# A minibinder against Microvirgula chorismate lyase

The chemical problem at this site on chorismate lyase from Microvirgula was one of mixed surfaces. Nonpolar side chains on the target's helices lay near strands and loops bearing glycines, acidic groups and arginines. A binder had to cover the nonpolar parts without depriving polar groups of partners.

Target sequence: MTSLPDWQSAVPADCAYPDWLSEQGSLTARLLATGHAFAVELQALEATVPRADEAACLGIASDSVVLMRQVRLTLDGVAVIAARSLSADDGWRAVLDRGGRSLGYSLFGDDNDILRGPLEYATLSAGQALHPGDGPSLFARRSSFVRHGGRLLVQEVFLPALTGFLP

Starting design, a helical minibinder of 75 residues: SSEEREEKEELAEEILEEFLERAAEDDIDLTEEQTELVKRQFRAVVRSYGFETEERMREKLENAFENMLDYFSSE

The predicted pose of the binder on its target:
């Protein structure tokens, strides 16, 4: 039995990099601005049934099937963000099918028809959903994007190695 | 080896010129500053990944180029 993240509206007070966690714009842009080699490593692109918290955020039934994209964002070949994106919407499927290309263009580029919901935050313990396995507690965030009535959920887990790349 | 890395960095710059020409065909012209940022990204990618083949290196560099174009368009 896997416990679900406890999503909250405030940045956790013990986060040492609140500006990064609460970034309202493109996280990809922040990663590129470090000057390190940025890459997107596709881990999975598959149909799945969402977790209860994901289904609630997307406004869909808990037994719905979604397309799920799992990637790692890397700096100098080292994973610093794990991202899990989900949608039941056919329009968003084309966006998720982009392989190793960042979603940033699709979310923050010239397409003004996209509305972003508020960021929510969680502190993940080992064994909780989204946590990559063993190790320390990690910070995560999520937000939704709406385009032409279709909803995309993006969840990002900030991995331990990120702190080595921060100023 | 450092000699192999330098050869791959030179190849990466040749690949960059191909991508820049392709982008220019779509009326995407990078500034001198933007081009230097892409060159740094390409060099860093080559240094960070141990590519087994030129094909895999080109794939990674194409993804990097597209990510940089997206970044510049969002500024």
């Amino acid at each position: 039995m896997t416990s679900l993240p406890d999503w909250q509206s405030a940045v956790p007070a013990d986060c040492a990099y609140p500006d990064w966690l609460s970034e309202q714009g493109s996280l990809t842009a922040r990663l590129l601005a470090t000057g390190h080699a940025f890459a997107v490593e596709l881990q999975a692109l598959e149909a799945t049934v969402p977790r209860a918290d994901e289904a609630a955020c997307l406004g869909i039934a808990s037994d719905s099937v979604v397309l799920m994209r799992q990637v790692r964002l890397t700096l100098d070949g080292v994973a610093v963000i794990a991202a899990r994106s989900l949608s039941a919407d056919d329009g968003w499927r084309a966006v998720l099918d982009r392989g190793g290309r960042s979603l940033g263009y699709s979310l923050f580029g010239d397409d003004n028809d996209i509305l972003r919901g508020p960021l929510e935050y969680a502190t993940l313990s080992a064994g909780q959903a989204l946590h990559p396995g063993d190790g320390p507690s990690l910070f995560a965030r999520r937000s939704s994007f709406v385009r032409h009535g279709g909803r995309l959920l993006v969840q990002e887990v900030f991995l331990p190695a990120l702190t080595g790349f921060l100023p | 080896s450092s000699e192999e890395r330098e050869e791959k960095e030179e190849l990466a710059e040749e690949i960059l010129e191909e991508f820049l020409e392709r982008a220019a065909e779509d009326d995407i012209d990078l500034t001198e500053e933007q081009t230097e940022l892409v060159k740094r990204q390409f060099r860093a990618v080559v240094r960070s990944y141990g590519f087994e083949t030129e094909e895999r290196m080109r794939e990674k560099l194409e993804n990097a180029f597209e990510n940089m174009l997206d970044y510049f368009s969002s500024e």

All structures and binding outcomes were computational predictions from a model, not experimental measurements. Each round made one or two replacements in the baseline, the best binder up to that point, and the variant was compared with it.

## 1. D29N

D29N scored level with the baseline and was not kept. This binder loop position made no consistent contact with the target as either aspartate or asparagine, so its charge probably mattered little. Elsewhere, binder Tyr49 picked up a contact with target Ala39.

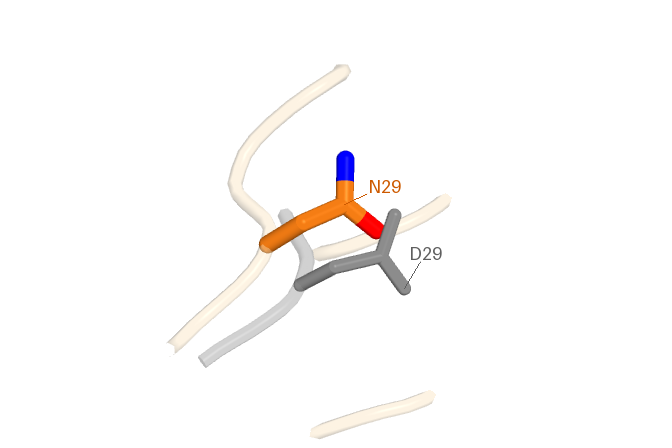
The D29N site, with no target residue near enough to draw; close-ups show the old side chain in gray, the new one in orange and target residues in blue. Throughout, dashed lines are the polar contacts of just the one model drawn; the description keeps to bonds found in a majority of the models.

## 2. Q41K

Q41K brought a large predicted loss and was dropped. Gln41, on the binder's second helix, had hydrogen-bonded to the backbone of target His36 and Phe38, whereas the variant could not be placed reliably. A glutamine amide both donates and accepts hydrogen bonds, and lysine, only a donor, probably could not reproduce that pairing.

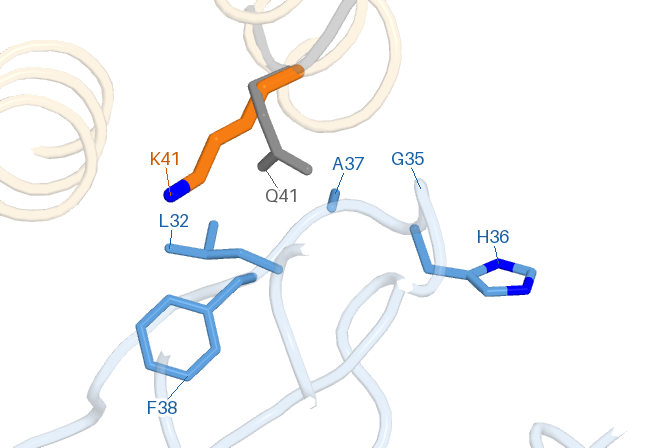
Q41K laid onto the earlier design's pose, near target Leu32, His36, Ala37 and Phe38.

## 3. E66P

The predicted effect of E66P was strongly negative, and the baseline stayed. Glu66, in the binder's third helix, had rested against target Arg101; with proline, the model found no dependable binding arrangement. Proline lacks the backbone NH that a helix needs, so distortion of this helix was a plausible cause.

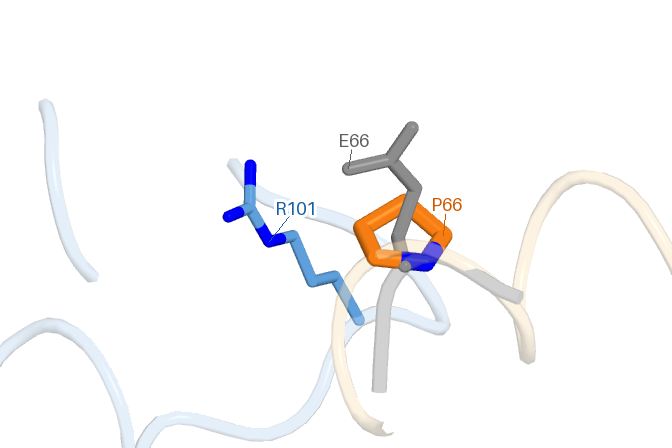
E66P laid onto the earlier design's pose, beside target Arg101.

## 4. K60D and Y71K

K60D with Y71K scored far below the baseline, and neither was kept. On the binder's third helix, Lys60 had only grazed target Ala39 and Glu41, while Tyr71 had lain against target Ala29 and Leu32. The variant's placement was uncertain. Losing a ring from that nonpolar patch seemed the likelier cause, but this round could not separate the replacements.

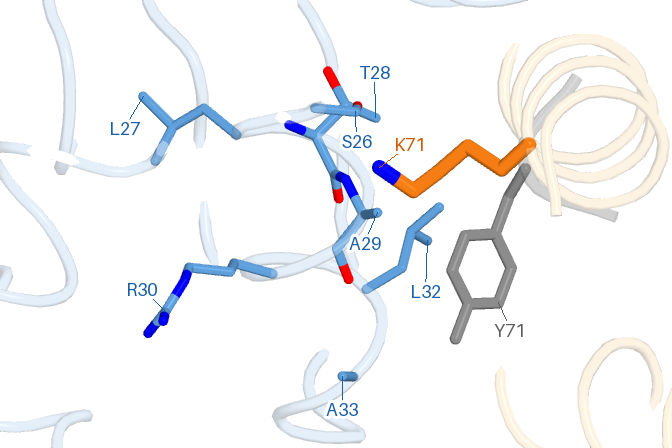
Y71K laid onto the earlier design's pose, near target Ala29, Leu32 and Ala33.

## 5. Q41H and Y49L

With Q41H and Y49L, the binder was less likely to bind, by the model, and the pair was discarded. Binder Gln41 had bonded to the target backbone, and Tyr49, in a binder loop, had hydrogen-bonded to target Glu41 and Thr74 while touching Gly77. No trustworthy arrangement emerged for the variant. Histidine has a different reach from glutamine and leucine has no hydroxyl, so either could have been responsible.

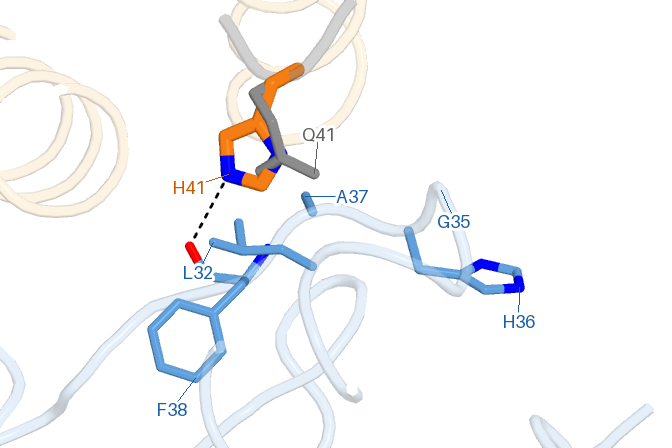
Q41H near target Leu32, His36, Ala37 and Phe38.

## 6. K60D

K60D alone was predicted to be tolerated, without displacing the baseline. The binder's faint contact with target Ala39 and Glu41 vanished, as did the bond from binder Tyr49 to target Thr74 and the contact of binder Asn63 with target Gly100. Since these changes cost nothing evident, Y71K became the probable source of the loss in round 4.

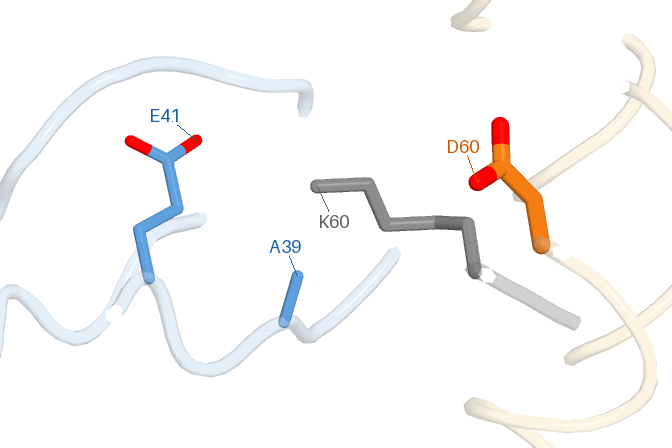
K60D beside target Ala39 and Glu41.

## 7. E17K and S73K

E17K and S73K together gave a predicted gain and entered the baseline. Position 17, in the binder's first helix, stayed clear of the target. On the third helix, Ser73 had scarcely reached target Tyr105 and Asp110, whereas Lys73 lay against Tyr105. Binder Tyr49 also gained contact with target Ala39 and a hydrogen bond to the Gly77 backbone. Lysine's long hydrocarbon stem suits an aromatic neighbor, but neither replacement was tested alone.

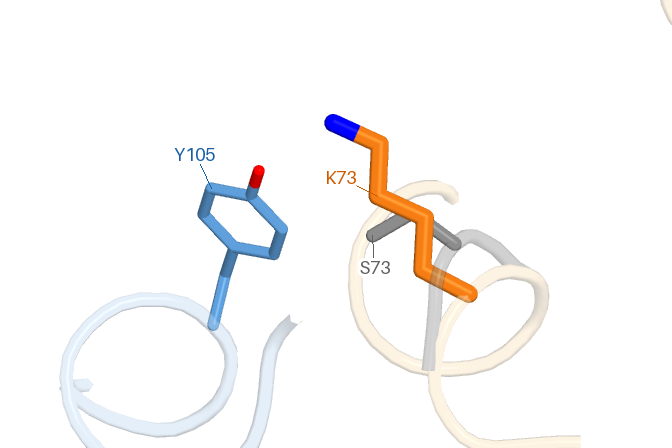
S73K beside target Tyr105.

## 8. S74M

S74M scored above the baseline and was carried forward. Ser74, near the end of the binder's third helix, had just brushed target Ala29. Methionine reached target Ser26, Gly104, Tyr105 and Phe108, although binder Met68 lost its close contact with target Leu32. The flexible, nonpolar side chain apparently filled space beside the aromatic rings that serine had left empty.

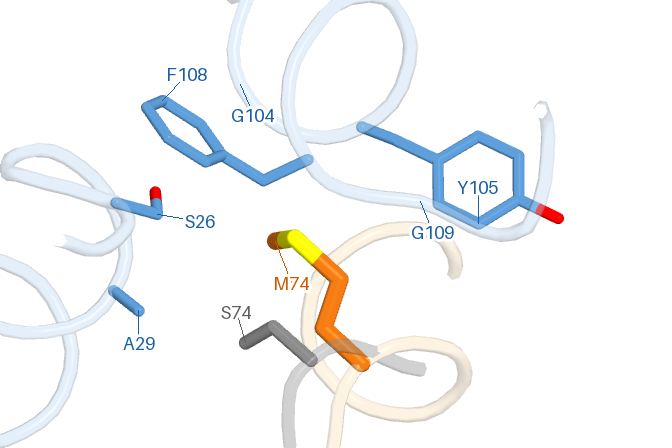
S74M among target Ser26, Ala29, Gly104, Tyr105 and Phe108.

## 9. S48H

S48H was predicted to be damaging and was set aside. Serine and histidine at this position on the binder's second helix both touched target Asp76. Binder Met68 even regained target Leu32, and binder Asp70 added a salt bridge to target Arg98. The contacts did not explain the loss, though the larger side chain may have fitted poorly in these surroundings.

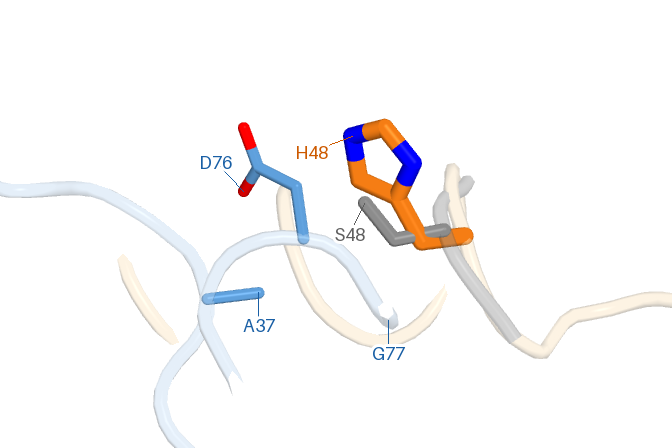
S48H near target Ala37, Asp76 and Gly77.

## 10. Y71R and M74H

Y71R with M74H produced no clear predicted gain or loss, so the baseline stood. Binder Arg71 kept target Leu32 but gave up Ala29. Binder His74 retained target Tyr105, lost Ser26 and Gly104, touched Gly109, and hydrogen-bonded to the backbone of Phe108 instead of nestling against it. Binder Met68 regained target Leu32, while the salt bridge from binder Asp70 to target Arg101 disappeared. New contacts may have offset lost ones, and a positive charge at position 71 was evidently acceptable in this combination.

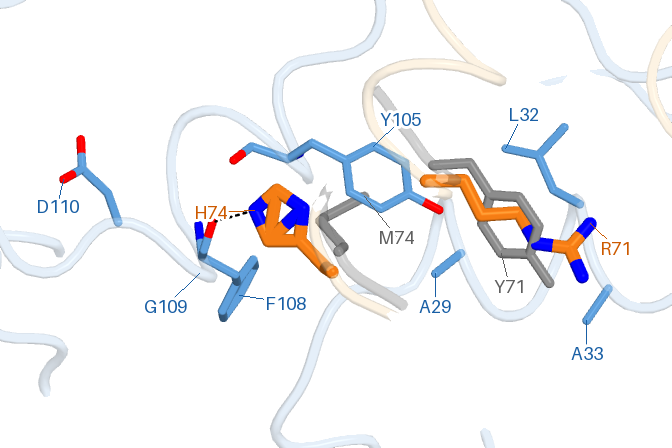
Y71R and M74H near target Ala29, Leu32, Tyr105, Phe108 and Gly109.

## 11. E66L and Y71F

The predicted effect of E66L plus Y71F was neutral, and neither was adopted. Binder Leu66 leaned on target Arg101 as glutamate had, and binder Phe71 covered target Ala29 and Leu32 as tyrosine had. Both the acid and the hydroxyl therefore appeared dispensable, which fitted a backbone explanation for the proline result in round 3.

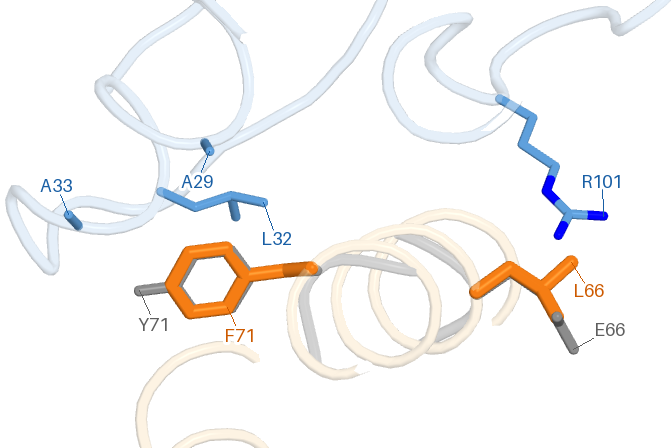
E66L and Y71F with target Arg101, Ala29, Leu32 and Ala33.

## 12. Y49K and M68L

Y49K and M68L left the binder much less likely to bind, by the model, and were rejected. Binder Tyr49 had touched target Ala39 and Gly77 and hydrogen-bonded to Thr74 and the Gly77 backbone; lysine held none of these. Leu68, on the third helix, sat more closely against target Leu32 than methionine had. Binder Met74 lost target Phe108, and binder Asn63 traded its contact with target Gly100 for a backbone hydrogen bond. Removal of the tyrosine was the likeliest cause, though it was not isolated.

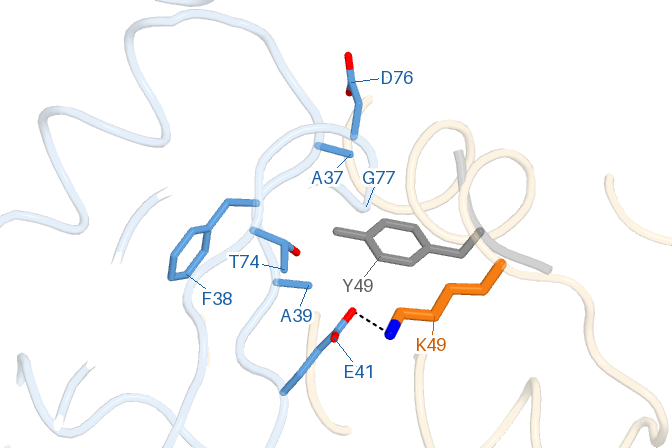
Y49K near target Ala39, Glu41, Thr74, Asp76 and Gly77.

## 13. Q41T

Q41T scored far below the baseline and went no further. Threonine touched target Ala37 but lacked glutamine's bonds to the His36 and Phe38 backbone, and the binder shifted. Binder Ser48 lost target Asp76 and binder Tyr49 lost target Gly77, while binder Leu37 met target Gly35 and binder Asn67 settled against target Arg101 and Ser102. Threonine was probably too short to stand in for the amide that had held the binder in register.

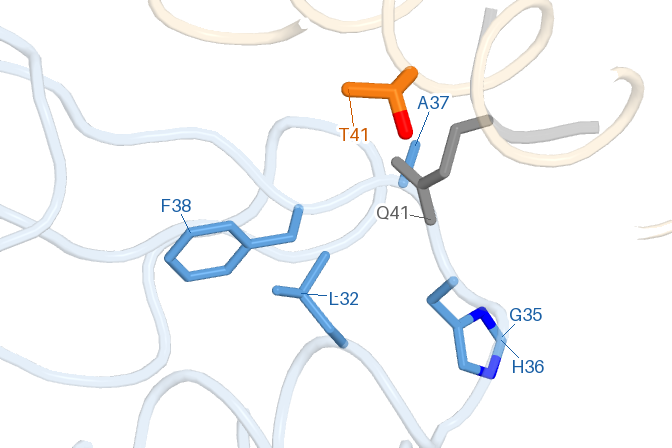
Q41T near target Leu32, His36, Ala37 and Phe38.

## 14. Y71W

Y71W was predicted to be advantageous and joined the baseline. Binder Trp71 preserved tyrosine's contacts with target Ala29 and Leu32 and extended them to Ala33. Alanines leave a shallow nonpolar surface on a helix, and the broad indole ring probably covered more of it.

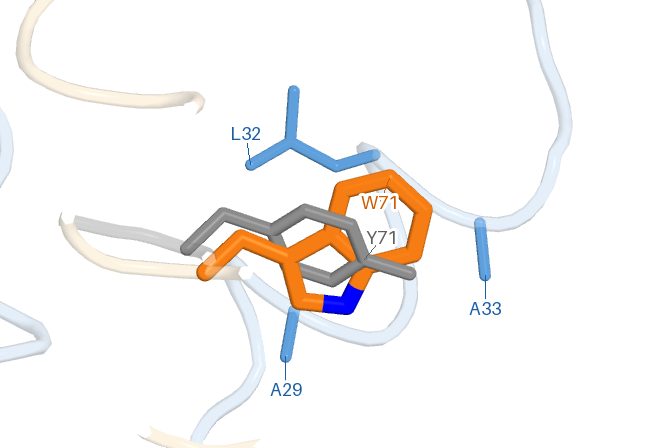
Y71W against target Ala29, Leu32 and Ala33.

## 15. S48K

For S48K the model returned a large predicted loss, and serine stayed. Lysine still touched target Asp76, but formed no salt bridge despite the opposite charge. Neighboring binder Tyr49 lost target Ala39 and its bonds to Thr74 and the Gly77 backbone, suggesting that the long side chain had unsettled the tyrosine.

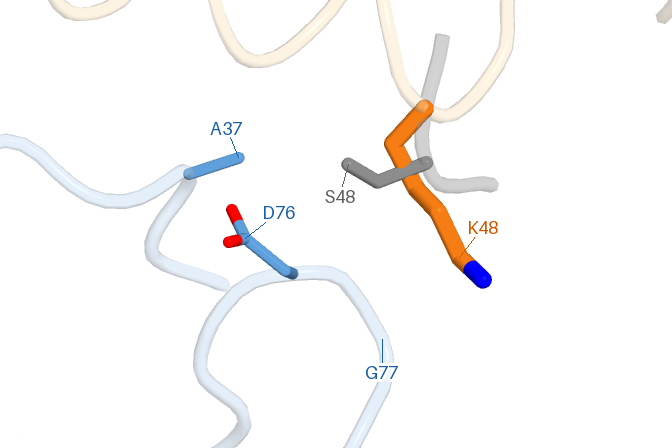
S48K near target Ala37, Asp76 and Gly77.

## 16. V45W and W71F

V45W combined with W71F was predicted to be severely damaging and was not retained. On the binder's second helix, Val45 had touched target Ala37, and tryptophan added Ala39. Binder Phe71 kept target Ala29 and Leu32 but exchanged Ala33 for Thr28. Binder Gln41 and Met68 gained target Leu32, yet binder Tyr49 lost target Ala39, Gly77 and its bond to Thr74. Trp45 may have crowded out the tyrosine, and shrinking the ring at 71 may have added to the cost.

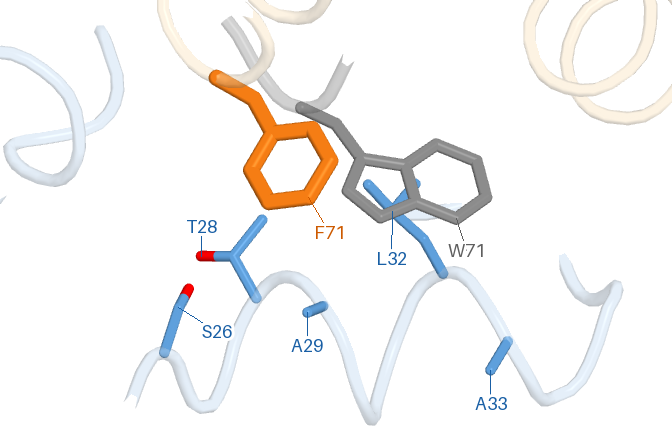
W71F near target Thr28, Ala29, Leu32 and Ala33.

## 17. A44G and S48H

The predicted effect of A44G with S48H was positive, and both passed into the baseline. Binder Ala44 had pressed against target Ala37, which glycine only skimmed. Binder His48 kept the contact with target Asp76, and binder Tyr49 now touched Asp76 too. Since S48H alone had scored below its baseline in round 9, removing a methyl group one helical turn away may have made room for it. This remained an inference, because A44G was never tried alone and Trp71 had arrived in between.

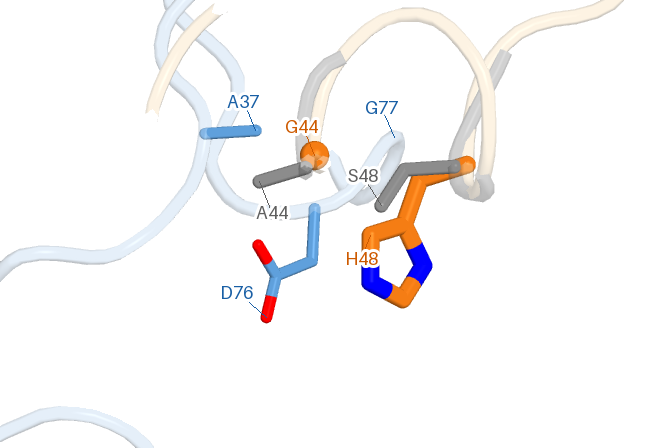
A44G and S48H near target Ala37, Asp76 and Gly77.

## 18. N63D

N63D scored about even with the baseline and was not taken up. Asparagine and the similarly shaped aspartate both lay against target Gly100 from the binder's third helix. A salt bridge present in the baseline between binder Glu66 and target Arg101 was lost, again suggesting that this charge pair contributed little.

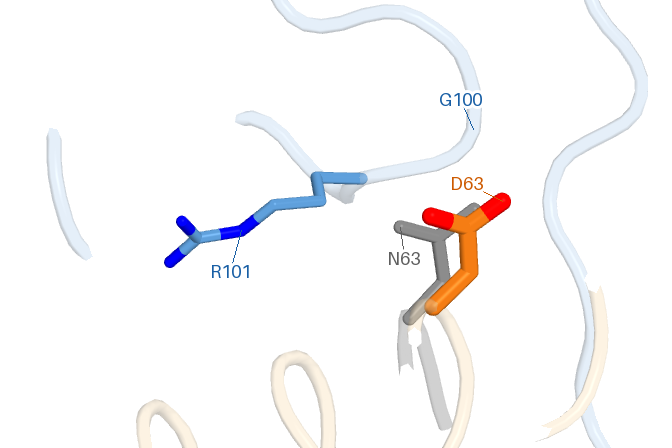
N63D beside target Gly100 and Arg101.

## The best design and what the target wanted

The best design came from round 17 and carried E17K, A44G, S48H, Y71W, S73K and S74M. It scored far above the starting design, and its interface was predicted with confidence.

Final sequence: SSEEREEKEELAEEILKEFLERAAEDDIDLTEEQTELVKRQFRGVVRHYGFETEERMREKLENAFENMLDWFKME

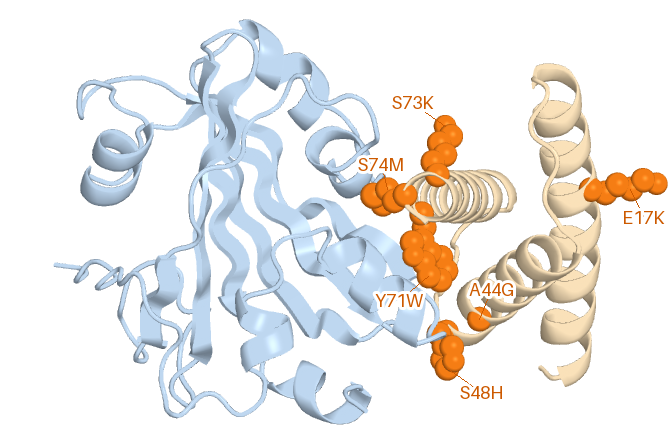
The final complex, with the target in pale blue, the binder in pale orange and side chains that differ from the start as orange spheres.

The predictions favored two polar anchors on the binder: the Gln41 amide against the backbone of target His36 and Phe38, and Tyr49 lying among target Ala39, Thr74, Asp76 and Gly77 with hydrogen bonds to Thr74 and Gly77. Every variant that replaced either scored below its baseline, although Tyr49 was only changed alongside another residue. Between them, His48 was favored only in the design that also had Gly44.

On the binder's third helix, the model favored broad nonpolar coverage: tryptophan at 71 over target Ala29, Leu32 and Ala33, and methionine at 74 against target Tyr105 and Phe108. Lys73, beside target Tyr105, was favored in combination with Lys17. Binder Asn67 bonded to the target Ser102 backbone and binder Asp70 paired with target Arg101, but neither was varied. Binder positions 29, 60, 63 and 66 accepted changes of charge.

The predictions argued against proline at binder position 66, lysine at 48, and probably lysine at 71 and tryptophan at 45. Extra bulk was favored where it covered the target's nonpolar helical surface, and disfavored where it disturbed the hydrogen bonds of binder Tyr49.